# Antibody Fv variants against a Lentilactobacillus CSD domain-containing protein

Target sequence: MLYGTIKTYNAKNGFGFIDQDEGDTLFFFKNAFHEEDYRRIQPGAKVSFVVVEGQKGPQAAKGQIVDD

Starting Fv, numbered sequentially along each chain: VH: QVQLVQSGAEVKKPGSSVKVSCKASGYGFSQLLISWVRQAPGQGLEYLGYIIPIISYANYNEKFKGRVTITADKSTSTAYMELSSLRSEDTAVYYCARRHIFLPPGKNSLVWGQGTMVTVSS VL: DVVMTQSPLSLPVTLGQPASISCRSSQSLQSSAGFIYLNWFQQRPGQSPRRLIYKASNRASGVPDRFSGSGSGTDFTLKISRVEAEDVGVYYCMQDAQDIATFGQGTKLEIK

Computed backbone of the complex, before any changes:
């Protein structure tokens, strides 16, 4: 389980970047999160996720908004 | 190390266009963020813009918006930068650079091409 | 636009001695979560640039530990603890807090 903070989110195109707590900035598709969380995806939101190996390479998945 | 291979040097007349290619070797082209940066002779680095091929999204430095177009062809693993309405001040080495958008923790995957000299002269 | 200002622009250094390069941004490069969007690049003569430091203080893979970065807010420093002949080149700071990055003017490091 990896942790980070949403740096940017382009709601129109359904993608963004996560600043990882440990590591570089990571790209994500909004569908890495459940549909019910889409409105909570915004700069500054704390998140958890995993990186899974997909056919086109690694991808962010199982995204959750982490409440403080 | 995996390198980006750019197209060769070009000599262009003012008012024309140039299209520089940047071919990425290896796995995962669609998961790259590919940036374009130029360097005029004896001067510093200037950022032009980038493309994210997996979503076909490009964004540009406002200074060049309207003259620069950045595209990608996933089938050939090649990115392109086209600069139109060339002026003498566009004479520069043009670099592409890439990183993986899904970087492993603690890894730096930033890689630069060898550069393409574009000379604009009458 | 975020303006990045480096000093000095020319830095002659004796082999084996320390070197220090400053970079100042016109706006804070620090997020509310504490992330710092400042990078350092090295360009050796006749070569493409390479990243040395990301997020102000993290060395990129393969970068010798004689290179270190520090700073926060608008003021940043790259230090080389002991300059070697291979360190000759131009050093750039770069911000990536904005969608479109901007570079400093460069600092040319020379062996005197």

All structures and outcomes were computed, and none was confirmed by experiment.

## CDR-L1 and the VH contact loops

In step 1, VL F35I was predicted to be inconsequential for binding. Phenylalanine had rested against target Asp19 and Gln20. Isoleucine kept only the first contact, while VH Pro105 and VL Lys55 picked up target Gln20, perhaps compensating. The starting design was retained.

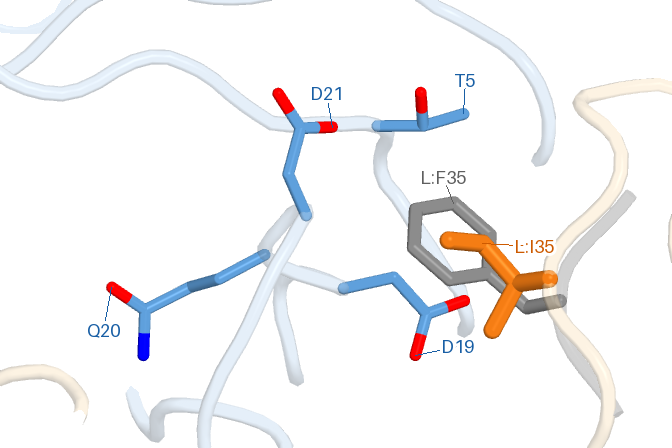
VL F35I, with the old side chain in gray, the new one in orange, and target Thr5, Asp19, Gln20 and Asp21 in blue. Only one of the repeated predictions is pictured each time, with dashes for its possible hydrogen bonds; the description keeps to bonds found in a majority of the models.

The step 2 variant, VH Q31H and Y57M with VL A97W, was expected to bind more weakly than the start. VH Gln31 had hydrogen-bonded to the target Lys56 backbone, VH Tyr57 had lain against target Asn13 and Phe15, and VL Ala97 had grazed target Lys7. The variant could not be placed reliably, so its contacts offered no explanation.

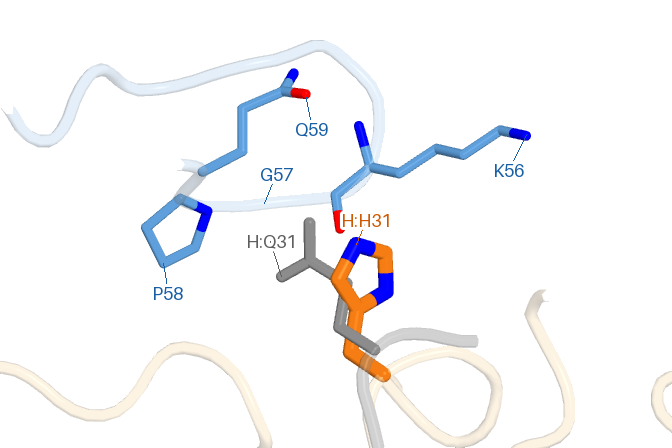
VH Q31H beside target Lys56, Gly57, Pro58 and Gln59.

What VH F102Y and VL F35N produced in step 3 was essentially unaltered predicted binding. The tyrosine kept target Phe27, Pro58 and Gln59 and added Leu26, while the asparagine held target Asp19 but lost Gln20. Neither substitution was kept.

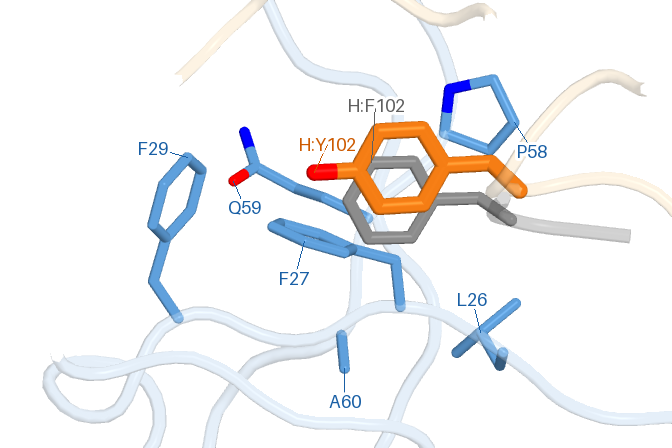
VH F102Y among target Leu26, Phe27, Pro58 and Gln59.

For modelled binding, VL F35H in step 4 made little difference and was set aside. Histidine stayed on target Asp19 and exchanged Gln20 for Asp21, suggesting that this acidic patch accepted varied side chains.

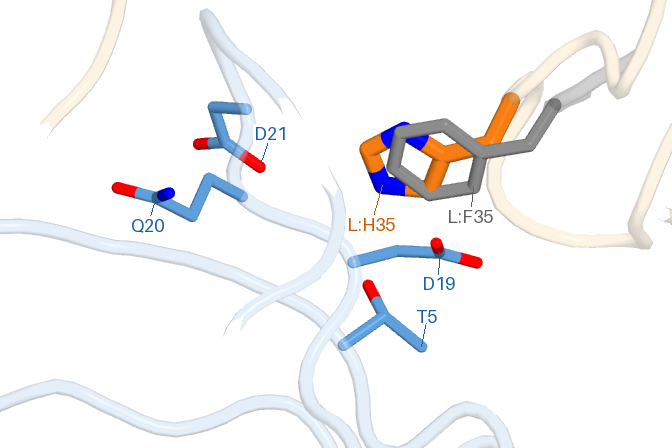
VL F35H near target Asp19, Gln20 and Asp21.

## CDR-H3 and the neighbouring VL loops

The VH R99K variant of step 5 was expected to bind on par with the start, which remained the best design so far. Arginine had only brushed target Phe17 and Thr25, and lysine, with the same charge, made similarly faint contact with target Asp24.

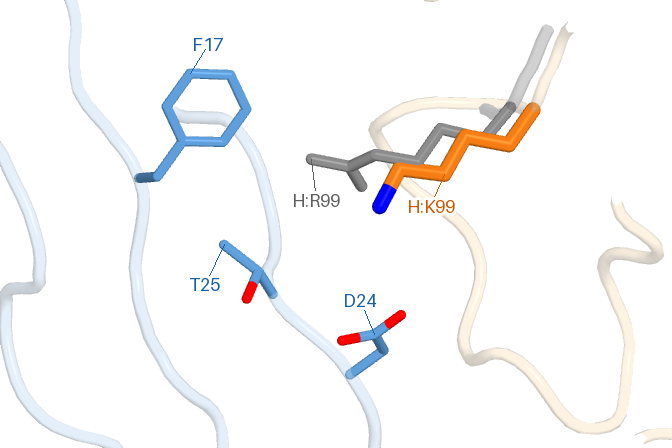
VH R99K with target Phe17, Asp24 and Thr25.

In step 6, VH F102M with VL F35Y produced much tighter predicted binding, and both were carried forward. The flexible methionine kept target Phe27 and Gln59 and traded Pro58 for Phe29, while VH His100 and Leu103 took up target Pro58. The tyrosine preserved the old ring contacts and added hydrogen bonds to target Thr5 and Asp21 and to the backbones of Thr5 and Asp19. Either substitution could have driven the gain.

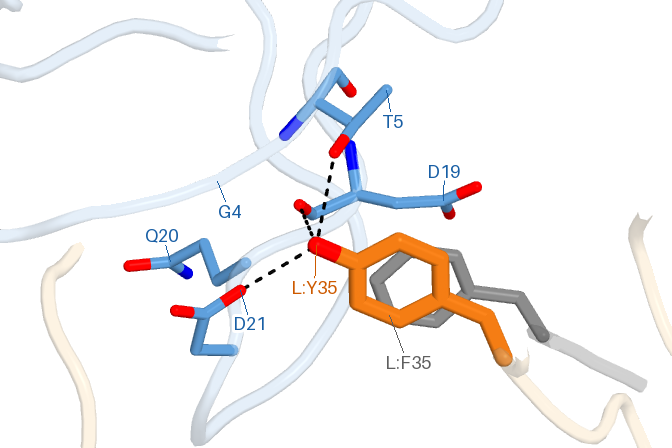
VL F35Y alongside target Thr5, Asp19, Gln20 and Asp21.

Step 7 combined VH N108H with VL A33L and D96E and was computed to be very harmful to binding. The original residues had lightly touched target Asp24, Thr5 and Lys7, respectively. All the replacements were larger, but without a dependable pose, crowding remained only a guess.

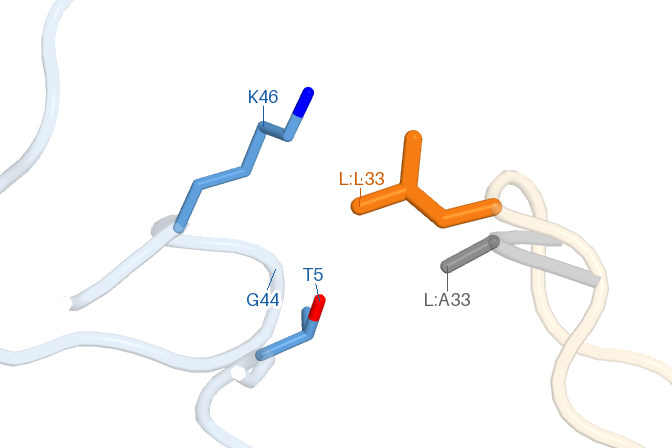
VL A33L near target Thr5, Gly44 and Lys46.

The VH P105H variant of step 8 was expected to bind more strongly than the best design so far, and replaced it. Proline had contacted target Leu2, Gln20, Glu22 and Gly23, whereas histidine found no lasting partner. The benefit may have been indirect: neighbouring VH Pro104 gained contact with target Leu2 and a backbone hydrogen bond to target Gln20, as though the loop had settled differently.

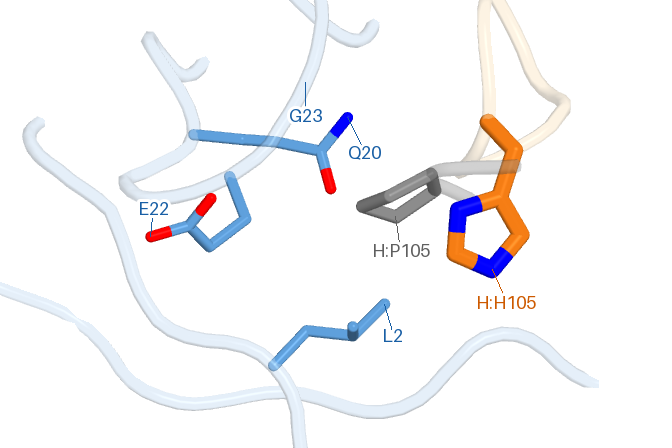
VH P105H with target Leu2, Gln20, Glu22 and Gly23.

## Around target Asp19 and Phe27

What VH Q31M and VL Y37R produced in step 9 was far weaker predicted binding. Methionine lost the glutamine's hydrogen bonds to the target backbone at Lys56 and Pro58. Arginine replaced the tyrosine's hydrogen bond to target Asp19 with a salt bridge, but brought positive charge close to target Lys7. Both changes were plausible liabilities.

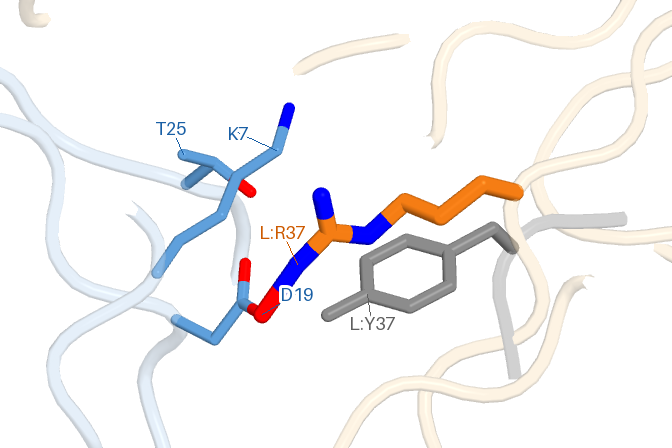
VL Y37R beside target Lys7, Asp19 and Thr25.

For predicted binding, VL Y37V alone in step 10 was very harmful. Tyrosine had lain against target Lys7 and Asp19 and hydrogen-bonded to the latter. No reliable pose emerged with valine, which was probably too short and nonpolar to fill that role.

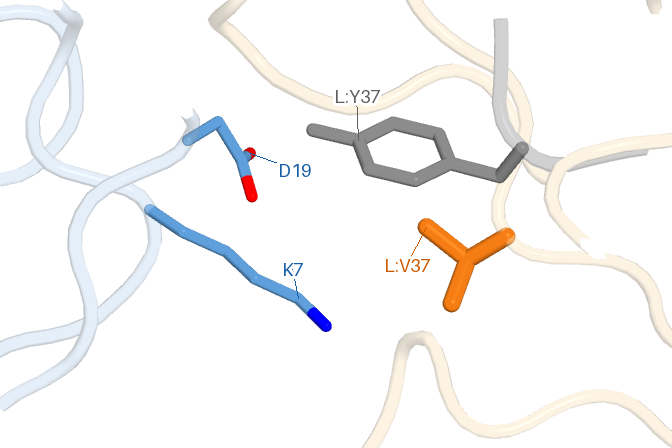
VL Y37V with target Lys7 and Asp19.

The step 11 variant, VH I52V with M102G, was expected to bind far more weakly than the best design so far. Valine touched target Phe27 where isoleucine had touched Phe17. Glycine gave up the methionine's packing against target Phe27, Phe29 and Gln59 and only skimmed Leu26 and Pro58. Reduced hydrophobic cover was a likely cause, though the substitutions were not separated.

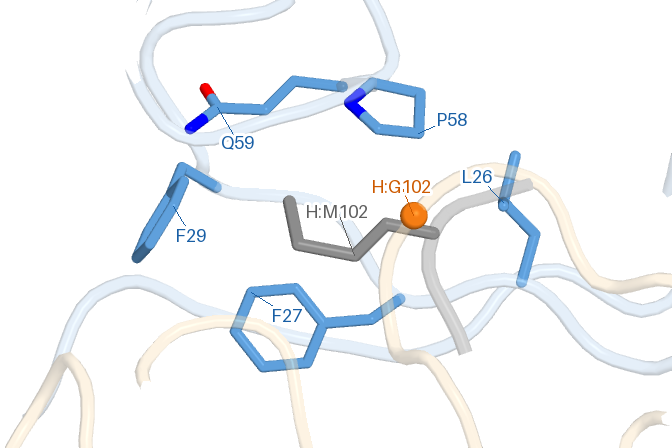
VH M102G among target Phe27, Phe29, Pro58 and Gln59.

In step 12, VL A33G, Y35F and Y37H left modelled binding about the same and were not adopted. Glycine loosened the contact with target Thr5, and phenylalanine kept target Asp19 while adding Asp24. Histidine still met target Lys7 and hydrogen-bonded to Asp19, suggesting that another polar ring could stand in for VL Tyr37.

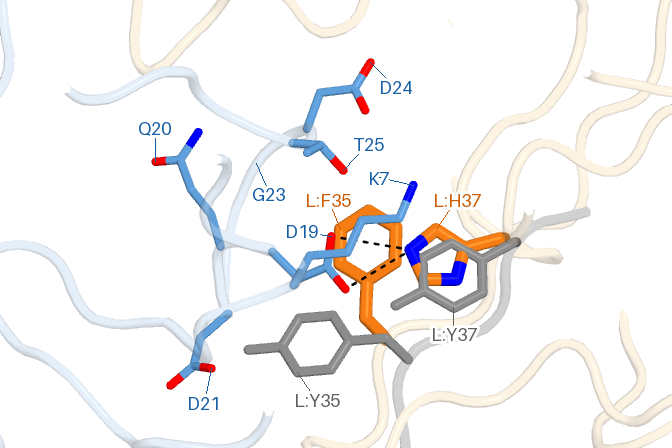
VL Y35F and Y37H near target Lys7, Asp19 and Asp24.

Pairing VH Q31R with M102F in step 13 was predicted to be very detrimental to binding. Arginine kept the hydrogen bond to the target Lys56 backbone, lost the one to Pro58, and placed its positive side chain against that lysine. Phenylalanine retained the methionine's partners and added target Pro58, so the contacts did not clearly explain so large a drop.

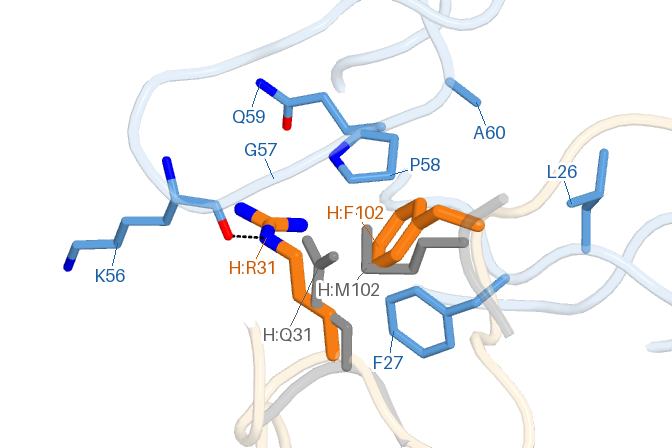
VH M102F and Q31R with target Phe27, Lys56, Pro58 and Gln59.

## The aromatic face and its polar rim

The VH I101V variant of step 14 was expected to bind more weakly than the best design so far. Both residues sat against target Phe17 and Phe27 and formed a backbone-to-backbone hydrogen bond with Phe27. Valine, one carbon smaller, presumably filled the space less well.

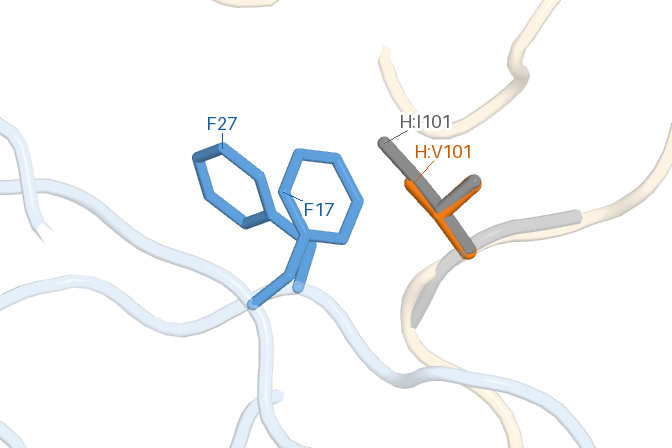
VH I101V beside target Phe17 and Phe27.

What VH P53V and I55V with VL Y35F produced in step 15 was tighter predicted binding, and all were carried forward. VH position 53 had no stable target contact before or after, and VH Val55 kept target Phe15, Phe27 and Phe29. VL Phe35 touched target Gln20 as well as Asp19. VH Ile52 gained target Phe15 and Phe27, so CDR-H2 may have seated better, but no single substitution could be credited.

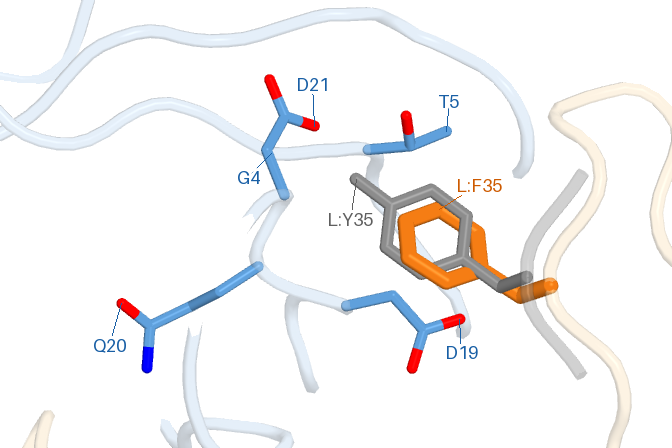
VL Y35F near target Thr5, Asp19, Gln20 and Asp21.

For computed binding, VH V55K, I101L and G106Y in step 16 were very harmful. Lysine hydrogen-bonded to the target Asn13 backbone but put a charged residue among the phenylalanines that valine had covered. Leucine kept the isoleucine's contacts, and tyrosine lost the glycine's faint touch on target Asp24. VH Pro104 also lost target Gln20 and Val51, hinting at a disturbed CDR-H3.

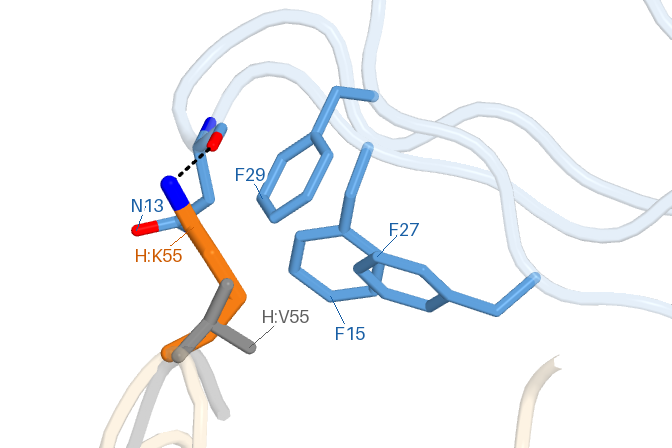
VH V55K among target Asn13, Phe15, Phe27 and Phe29.

The step 17 variant, VH I101N with VL D96W, was expected to bind far more weakly than the best design so far. Asparagine kept target Phe17 and the backbone bond to Phe27 but no longer packed against Phe27. Tryptophan preserved the backbone bond to target Lys7. A polar residue on the aromatic face was a plausible cause, although tryptophan's bulk could have contributed.

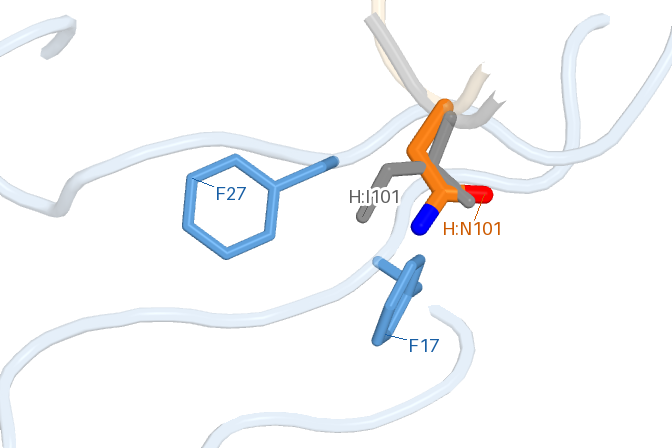
VH I101N with target Phe17 and Phe27.

In step 18, VL A33Y with Y37W produced weaker predicted binding. The new tyrosine kept target Thr5, reached Gly44 and hydrogen-bonded to Asp19. Tryptophan lay against target Lys7, Asp19 and Thr25 but lacked VL Tyr37's hydrogen bond. The added contacts apparently did not make up for that loss or for the extra bulk.

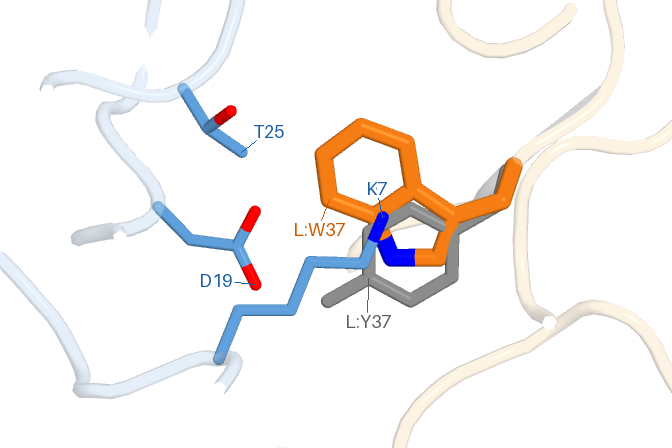
VL Y37W beside target Lys7, Asp19 and Thr25.

## The whole interface

The best design overall came from step 15 and carried VH P53V, I55V, F102M and P105H, with VL back at its starting sequence. Its interface was modelled with confidence, and its predicted binding was far better than that of the start.

Final sequence: VH: QVQLVQSGAEVKKPGSSVKVSCKASGYGFSQLLISWVRQAPGQGLEYLGYIIVIVSYANYNEKFKGRVTITADKSTSTAYMELSSLRSEDTAVYYCARRHIMLPHGKNSLVWGQGTMVTVSS VL: DVVMTQSPLSLPVTLGQPASISCRSSQSLQSSAGFIYLNWFQQRPGQSPRRLIYKASNRASGVPDRFSGSGSGTDFTLKISRVEAEDVGVYYCMQDAQDIATFGQGTKLEIK

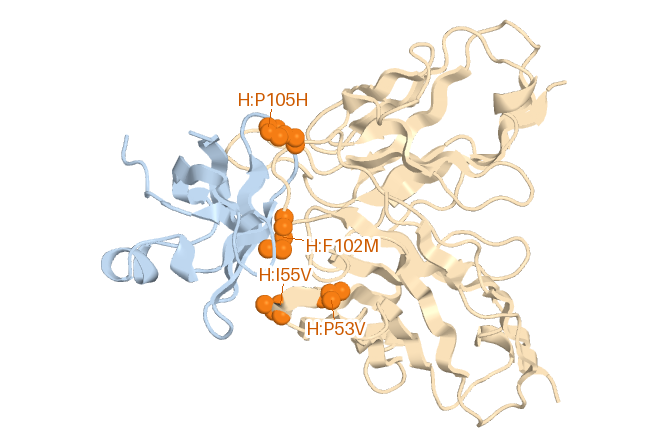
The final complex, with the target in pale blue, the binder in pale orange and the side chains that differ from the start as orange spheres.

The predictions favored hydrophobic cover for target Phe15, Phe17, Phe27 and Phe29, supplied by VH Ile52, Ile54, Val55, Tyr57, Ile101 and Met102. VH Ile101 also paired with the target backbone, and even valine fell short there. Methionine at VH 102 was supported only by combined substitutions, whereas histidine at VH 105 improved on proline by itself.

At the rim, the predictions favored a ring at VL 37 that could hydrogen-bond to target Asp19, and retained VH Gln31 against the target Lys56 backbone. VL 35 was permissive. They disfavored a small nonpolar residue at VL 37 and, on the less certain evidence of combined substitutions, positive charge near target Lys7 or Lys56, glycine or strongly polar residues on the aromatic face, and added bulk at VL 33 and 37.